A binder for this site has to satisfy two kinds of chemistry at once: a cluster of arginines, with their concentrated positive charge, and a neighbouring hydrophobic patch edged by histidines and exposed loop backbone. The site belongs to the beta-lactamase hydrolase-like protein phosphatase-like domain-containing protein, and the starting design is a helical minibinder of 91 residues.

Target sequence: MDIRKINDRVSVSGQILPSDIETIKQAGFVSIINNRPDGEAPDQPAGAEIAAAAKAAGLGYYEIPMGREGVTPDMVAATRAALEESQGPVFAFCRSGTRSTTLWALSQAGTDSSDEIIDSAARAGYDMSHLAAHLDKPIS

Starting binder: QTLYDRFFDIYDDGDKKAFKEFIDEVEEKGLLSKLVKEFVKKGPAAAFLLIHLLNFLKKSDKKKYQKLKKEVKEELKKNPELAKVVEKYLN

Folding the sequences together gives this model.
Amino acid sequence: MDIRKINDRVSVSGQILPSDIETIKQAGFVSIINNRPDGEAPDQPAGAEIAAAAKAAGLGYYEIPMGREGVTPDMVAATRAALEESQGPVFAFCRSGTRSTTLWALSQAGTDSSDEIIDSAARAGYDMSHLAAHLDKPIS
Amino acid sequence: QTLYDRFFDIYDDGDKKAFKEFIDEVEEKGLLSKLVKEFVKKGPAAAFLLIHLLNFLKKSDKKKYQKLKKEVKEELKKNPELAKVVEKYLN
Repeated sequence: MDIRKINDRVSVSGQILPSDIETIKQAGFVSIINNRPDGEAPDQPAGAEIAAAAKAAGLGYYEIPMGREGVTPDMVAATRAALEESQGPVFAFCRSGTRSTTLWALSQAGTDSSDEIIDSAARAGYDMSHLAAHLDKPIS
Repeated sequence: QTLYDRFFDIYDDGDKKAFKEFIDEVEEKGLLSKLVKEFVKKGPAAAFLLIHLLNFLKKSDKKKYQKLKKEVKEELKKNPELAKVVEKYLN
């Protein structure tokens, strides 16, 4: 499990196992966002198993799946709400972290500058520069 | 697996080398118009990926960028909602 820190509030990762939840808890995260739809790969853990492990560990748990249909305003709004509701650092995952970073970036439009958002993602290893215009006009 | 699905997976991997190789393959095989049509069918939710493609080519290959831009403008006549999202990247 490779935790990619975007900033003090959010880190992202590729696919996790239910057994990774204890490590995530011990790292100080208070909530999990699952951005990966079930059934993308035959060896992919069921989201329900990760949800059960998160609940057992006392972590907040949010399902905001982003598949090949792309990004919708509802996904962005749900991501913003999950971040606002969480009282501490949030851990988001998908297959590689790219979708989680995309949704995080769009959720921060209007609260941080586009340069700050893109730079934070870049330090975590994710290129979000193509979002610059979206980040200057928040999706509500 | 569609061309859009392959593009989405490469974006999701964050593999810039695979992305360049895929786009070179698509143009070599004359499939750029097909790829654009697949983006347009997905609608506004896929706009960020189409913008990613446009930005990549604008920086790396102005000739391919102009060709892609023409294809996108033609296909956007069929999808006004996507046109609203993408229009500033076409001028």

The binder's first helix faces the arginines. Its D9, D12 and D13 form salt bridges among target R68, R95 and R99, with its aromatic Y4, F8 and Y11 packed alongside. From the fourth helix, A45 meets the target loop at G70 and V71, and F48 covers the hydrophobic patch. The sixth helix reaches the edge of the site near target A133. All structures and effects on binding here are computed rather than measured, so they may be mistaken.

The first round tries K88L, and predicted affinity is unaltered. Binder K88 rests against target A133, close to the like charge of target K137. Leucine removes that potential repulsion, but it leaves A133 and only grazes K137, and elsewhere the salt bridge from binder K16 to target D127 disappears. Gains and losses may simply cancel. The starting design remains the running best.

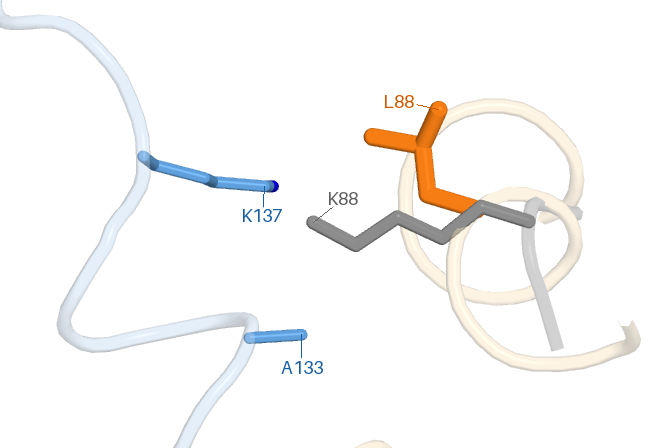
K88L beside target A133 and K137, with the old side chain in gray, the new one in orange and target residues in blue. Throughout, dashed lines are the polar contacts of just the one model drawn; the description keeps to bonds found in a majority of the models.

Swap in Y4F/Y11D/K88N and the design ends up a weaker binder in the prediction. Without its hydroxyl, binder residue 4 cannot hydrogen bond to the backbone of target R68. Binder Y11 lies against target T98 and H130 and hydrogen bonds to T102 and H130, whereas the short aspartate scarcely reaches T98. Binder N88 finds no stable partner, and the backbone bond between binder A45 and target V71 goes too. The blame cannot be pinned on any one swap, and none is kept.

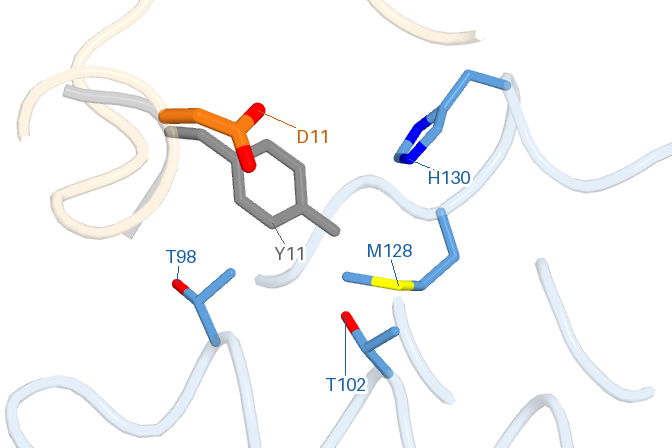
Y11D with target T98, T102, M128 and H130.

D12I, compared with the running best, is predicted to reduce affinity sharply. Binder D12 forms salt bridges with target R95 and R99, along with backbone hydrogen bonds involving S96 and T98. Isoleucine keeps the S96 bond and leans on R99, but the charge pairing and the T98 bond are gone. The likely cost is a hydrocarbon sitting in a pocket well suited to an anion, so the aspartate stays.

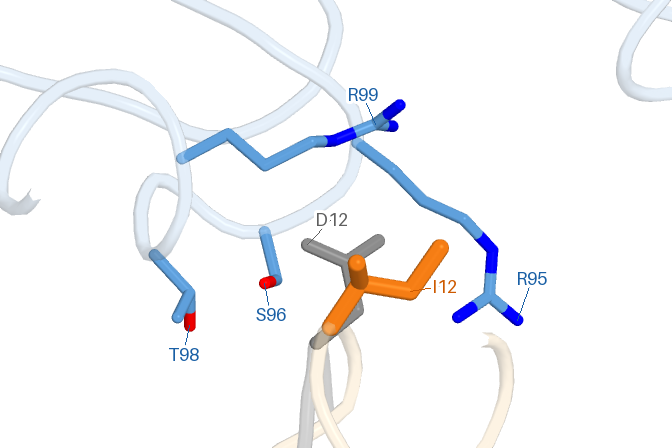
D12I among target R95, S96, T98 and R99.

Under A45P, modelled affinity goes up. Proline keeps the alanine's contact with target G70 and the backbone hydrogen bond to V71, and adds packing against T72. Proline has no amide hydrogen to donate, but its carbonyl can still accept a bond. Its ring also restricts the binder's backbone, which may steady this part of the fourth helix against a glycine-rich target loop. The A45P design becomes the running best.

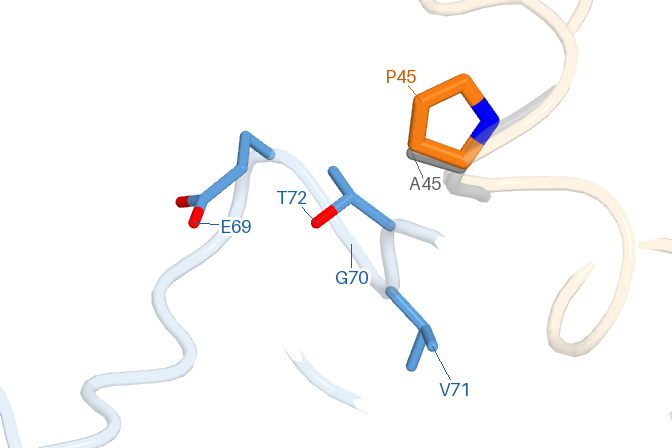
A45P against the target loop of E69, G70, V71 and T72.

With D12W, predicted affinity is severely compromised. The indole spreads over target M66, T98, R99 and T102, but gives up the salt bridges to R95 and R99. Its neighbours suffer as well: binder F8 leaves target R99, and binder Y11 loses its hydrogen bonds to target T102 and H130. Extra packing appears to be a poor exchange for the carboxylate, and the swap is dropped.

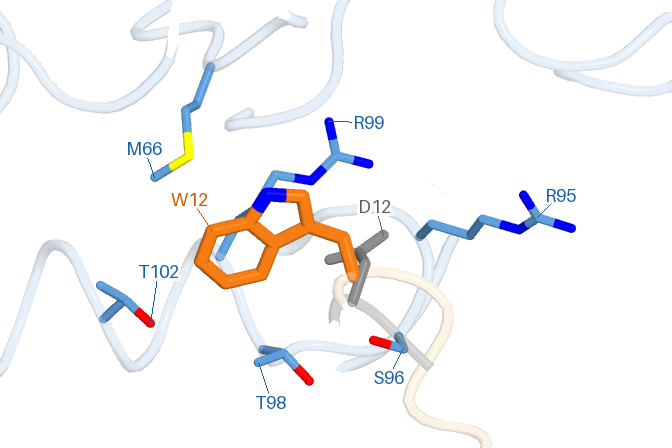
D12W with target M66, R95, S96, T98, R99 and T102.

Swap in D13E and the design is expected to bind much like the running best. Glutamate preserves the salt bridge to target R95, and its longer chain also packs against that arginine. Either acid seems able to supply the charge, with the added contact worth little. Binder D13 is retained.

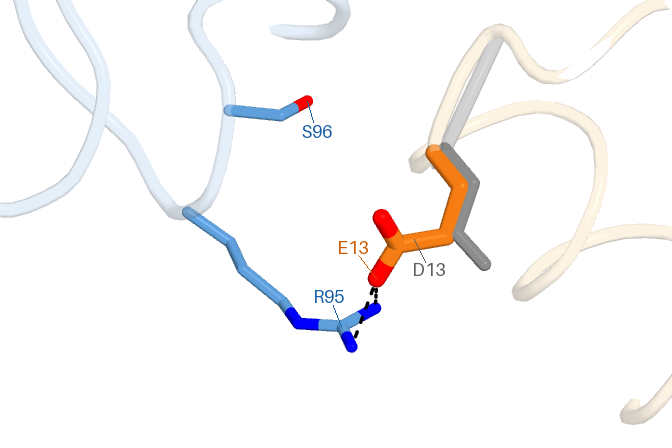
D13E next to target R95 and S96.

D5Q, set against the running best, is predicted to preserve affinity. Binder D5 lies against target R68 without a salt bridge, and glutamine lies there in the same way. An acid near an arginine is not necessarily paired with it, which probably explains why this charge can be spared. The running best does not change.

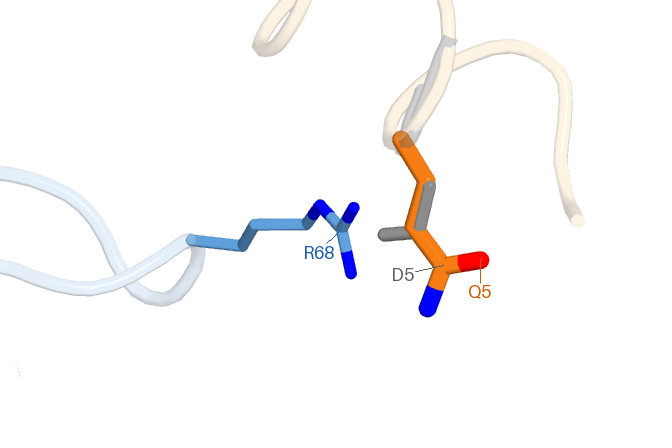
D5Q beside target R68.

Under F8Y/P45V/Y89F, computed affinity goes down steeply. Binder Y8 keeps the phenylalanine's packing on target G67, R68 and R99 and adds a hydrogen bond to the G67 backbone. Binder V45 still sits on the target loop and bonds to V71. The visible loss is at binder position 89, where tyrosine touches target A133 and bonds to the H134 backbone, and phenylalanine does neither. This round alone cannot separate the three swaps, and all are discarded.

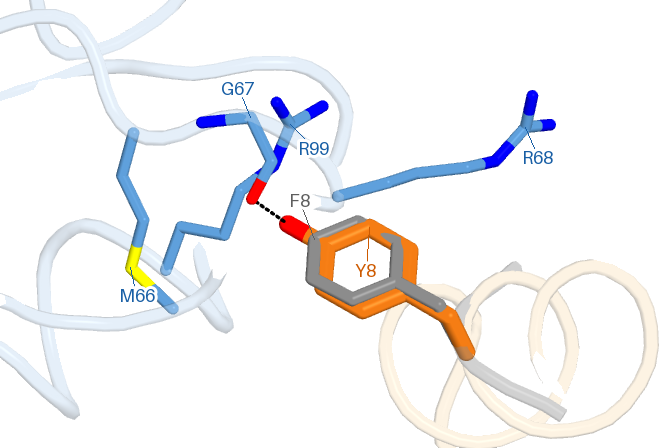
F8Y with target M66, G67, R68 and R99.

For P45V on its own, predicted affinity is again severely compromised, so this swap could be enough to account for the previous result. Valine retains target G70 and the V71 backbone bond, trading T72 packing for V71 packing, while binder Y89 loses its bond to target H134. Those changes look modest for so large a drop. A plausible reason is that beta-branched valine lacks proline's restraint and suits a helix less well than alanine does. Proline stays.

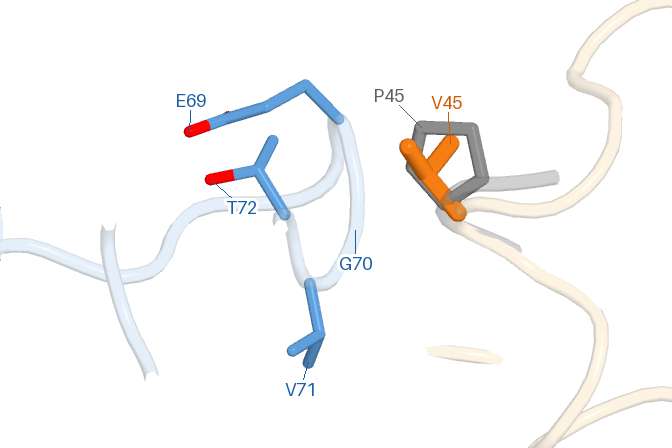
P45V facing target E69, G70, V71 and T72.

Swap in N55D and the design ends up a stronger binder in the model. Binder N55 only brushes target S129 and H130, while aspartate settles against H130. Binder K88 also picks up a hydrogen bond to the backbone of target A133. The two side chains are nearly the same size, so a favourable interaction between carboxylate and imidazole is a reasonable inference, although no salt bridge appears. N55D joins A45P in the running best.

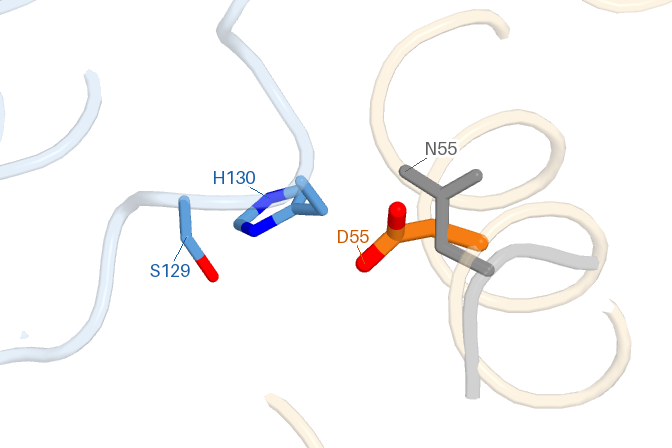
N55D beside target S129 and H130.

F7Y/L82M/V85I, compared with the running best, is predicted to enhance affinity. Binder positions 7 and 82 have no lasting contact with the target before or after, while position 85 goes from a glancing touch on target H134 to a backbone hydrogen bond with it. Binder F48 moves off target M66 and onto L106, L131 and H134. In exchange, binder Y11 loses its bond to target H130, and binder K16 its packing on target D127. The helices may be seated a little differently, but no single swap can take the credit. All three are carried forward.

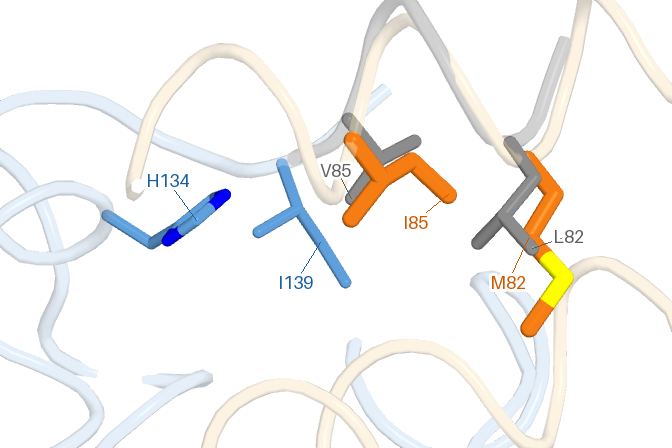
V85I and L82M near target H134 and I139.

Under K29E, predicted affinity holds steady. This position in the binder's second helix stays clear of the target with either charge. A backbone hydrogen bond appears between binder D9 and target R95, and binder K16 packs against target D127 again, with no evident benefit. The swap is not kept.

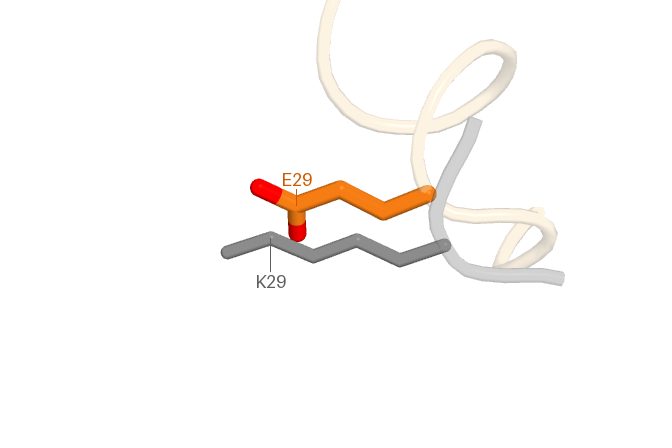
K29E on the binder, with no target residue near enough to draw.

With D55L, modelled affinity is compromised. Leucine still lies against target H130, but binder K59 loses its hydrogen bond to target S129. Binder F48 slips from target L106 and H134 toward M66 and G70, and binder Y11 regains its bond to target H130. Merely covering the histidine seems insufficient, so the running best keeps D55.

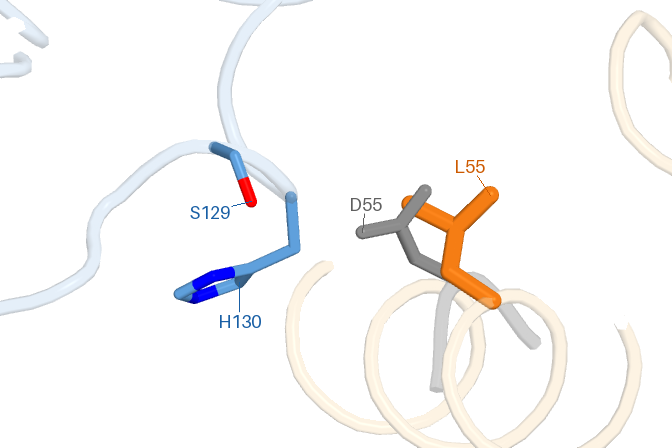
D55L with target S129 and H130.

Swap in D55N, restoring the original residue, and the design is predicted to end up a weaker binder. Asparagine now packs against target H130 too, and the bond from binder Y11 to that histidine returns. However, binder F48 abandons target L106, L131 and H134 for M66 and G70. Both a hydrophobic and a neutral polar replacement fall short, which points to the negative charge as the useful feature. Aspartate is retained.

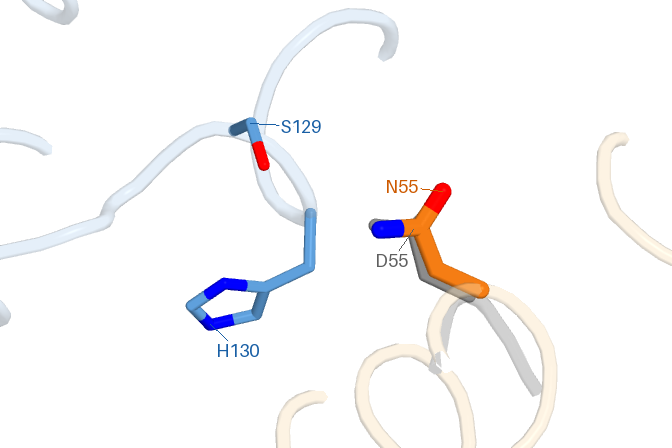
D55N with target S129 and H130.

F48E/D55N/I85N, relative to the running best, is predicted to reduce affinity. Binder E48 touches the same target residues as the phenylalanine, V71, L106, L131 and H134, and adds a hydrogen bond to H134. Binder N55 and N85 keep their predecessors' contacts, though binder K88 comes off target H134. Placing a carboxylate among aliphatic side chains may carry a desolvation cost, but D55N is unfavourable by itself, so the other two swaps cannot be judged separately. None is adopted.

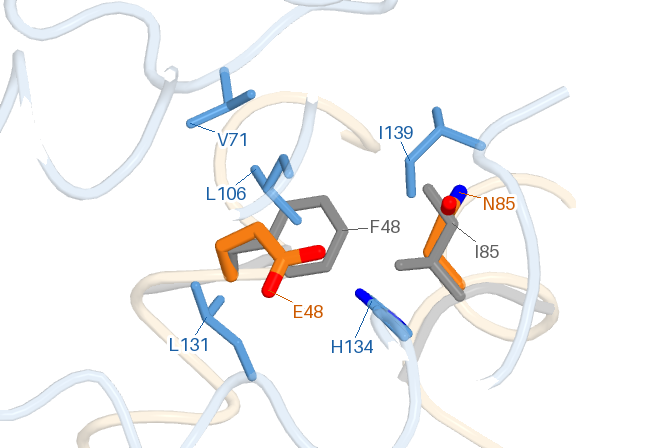
F48E and I85N with target V71, L106, L131, H134 and I139.

Under P45V, now made in the updated running best, expected affinity goes down. Valine holds the backbone bond to target V71 and touches E69, G70 and V71, but loses T72. Binder F48 retreats from target L106, L131 and H134 to M66, and contacts regained by binder Y11 and K16 do not make up the difference. The preference for proline thus holds in both backgrounds, consistent with a role for backbone shape, and P45 remains.

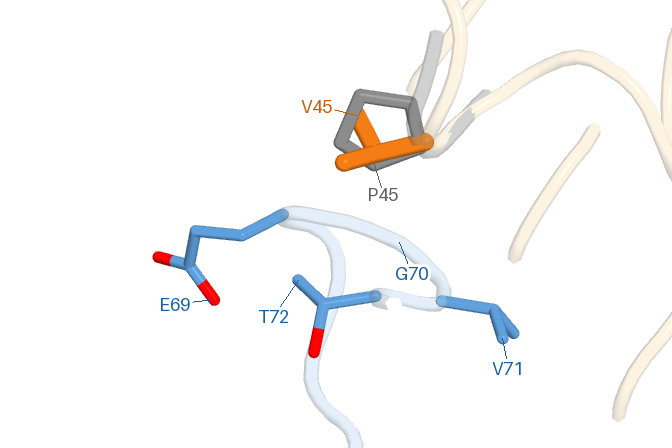
P45V alongside target E69, G70, V71 and T72.

For F8V/D12R/D13T, predicted affinity is severely compromised. The variant cannot be placed on the target with any confidence, so there are no new contacts to read. The swaps remove the ring lying on target G67, R68 and R99 and the acids paired with R95 and R99, and put a positive charge opposite those arginines. Repulsion is a likely contributor, though its share is unknown, and the variant is set aside.

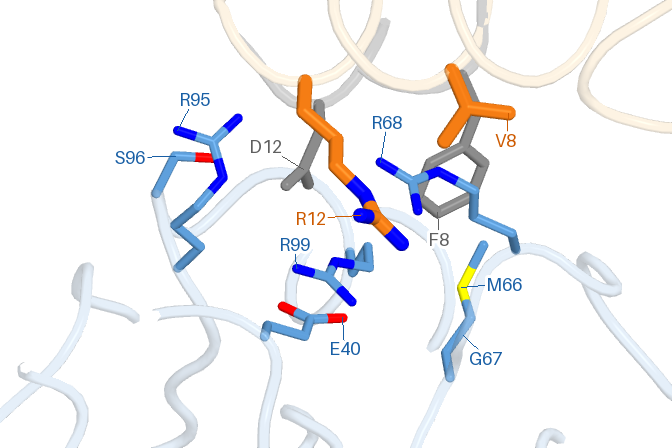
D12R and F8V laid onto the earlier design's pose, with target residues including M66, R68, R95 and R99.

The best design overall is F7Y/A45P/N55D/L82M/V85I. It is predicted to bind far better than the starting design, and its interface is modelled with confidence.

Final binder: QTLYDRYFDIYDDGDKKAFKEFIDEVEEKGLLSKLVKEFVKKGPPAAFLLIHLLDFLKKSDKKKYQKLKKEVKEELKKNPEMAKIVEKYLN

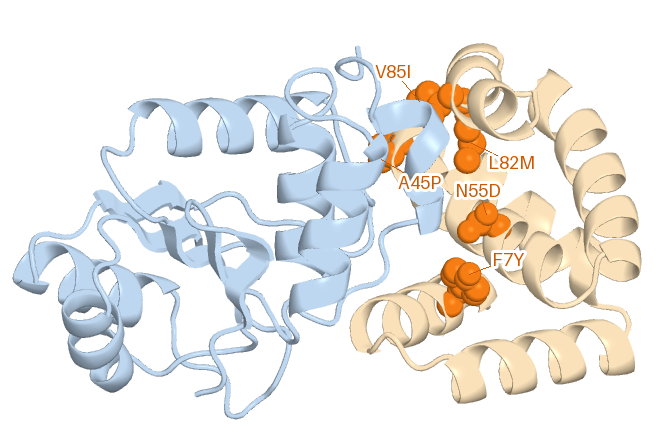
The final complex, with the target in pale blue, the binder in pale orange and the side chains that differ from the start as orange spheres.

The predictions favour, above all, an aspartate at binder position 12, paired with target R95 and R99. Around it, position 13 accepts either acid, and position 5 does as well with a neutral amide. Binder Y4, F8, D9 and Y11 complete this face, although none is tested alone. On the fourth helix, the predictions favour proline at 45 against the target loop from G70 to T72, and aspartate at 55 against target H130. The best design also seats binder F48 on target V71, L106, L131 and H134, with binder I85 beside that histidine, though the evidence for those two side chains comes only from combined swaps.

The things to avoid are hydrophobic residues at binder position 12, and probably positive ones, along with valine at 45 and loss of the charge at 55. The single swaps at positions 29 and 88 make little predicted difference. In these models the target wants acids placed at its arginine pocket and H130, a conformationally restrained residue against its loop, and probably an aromatic ring over the hydrophobic patch between them.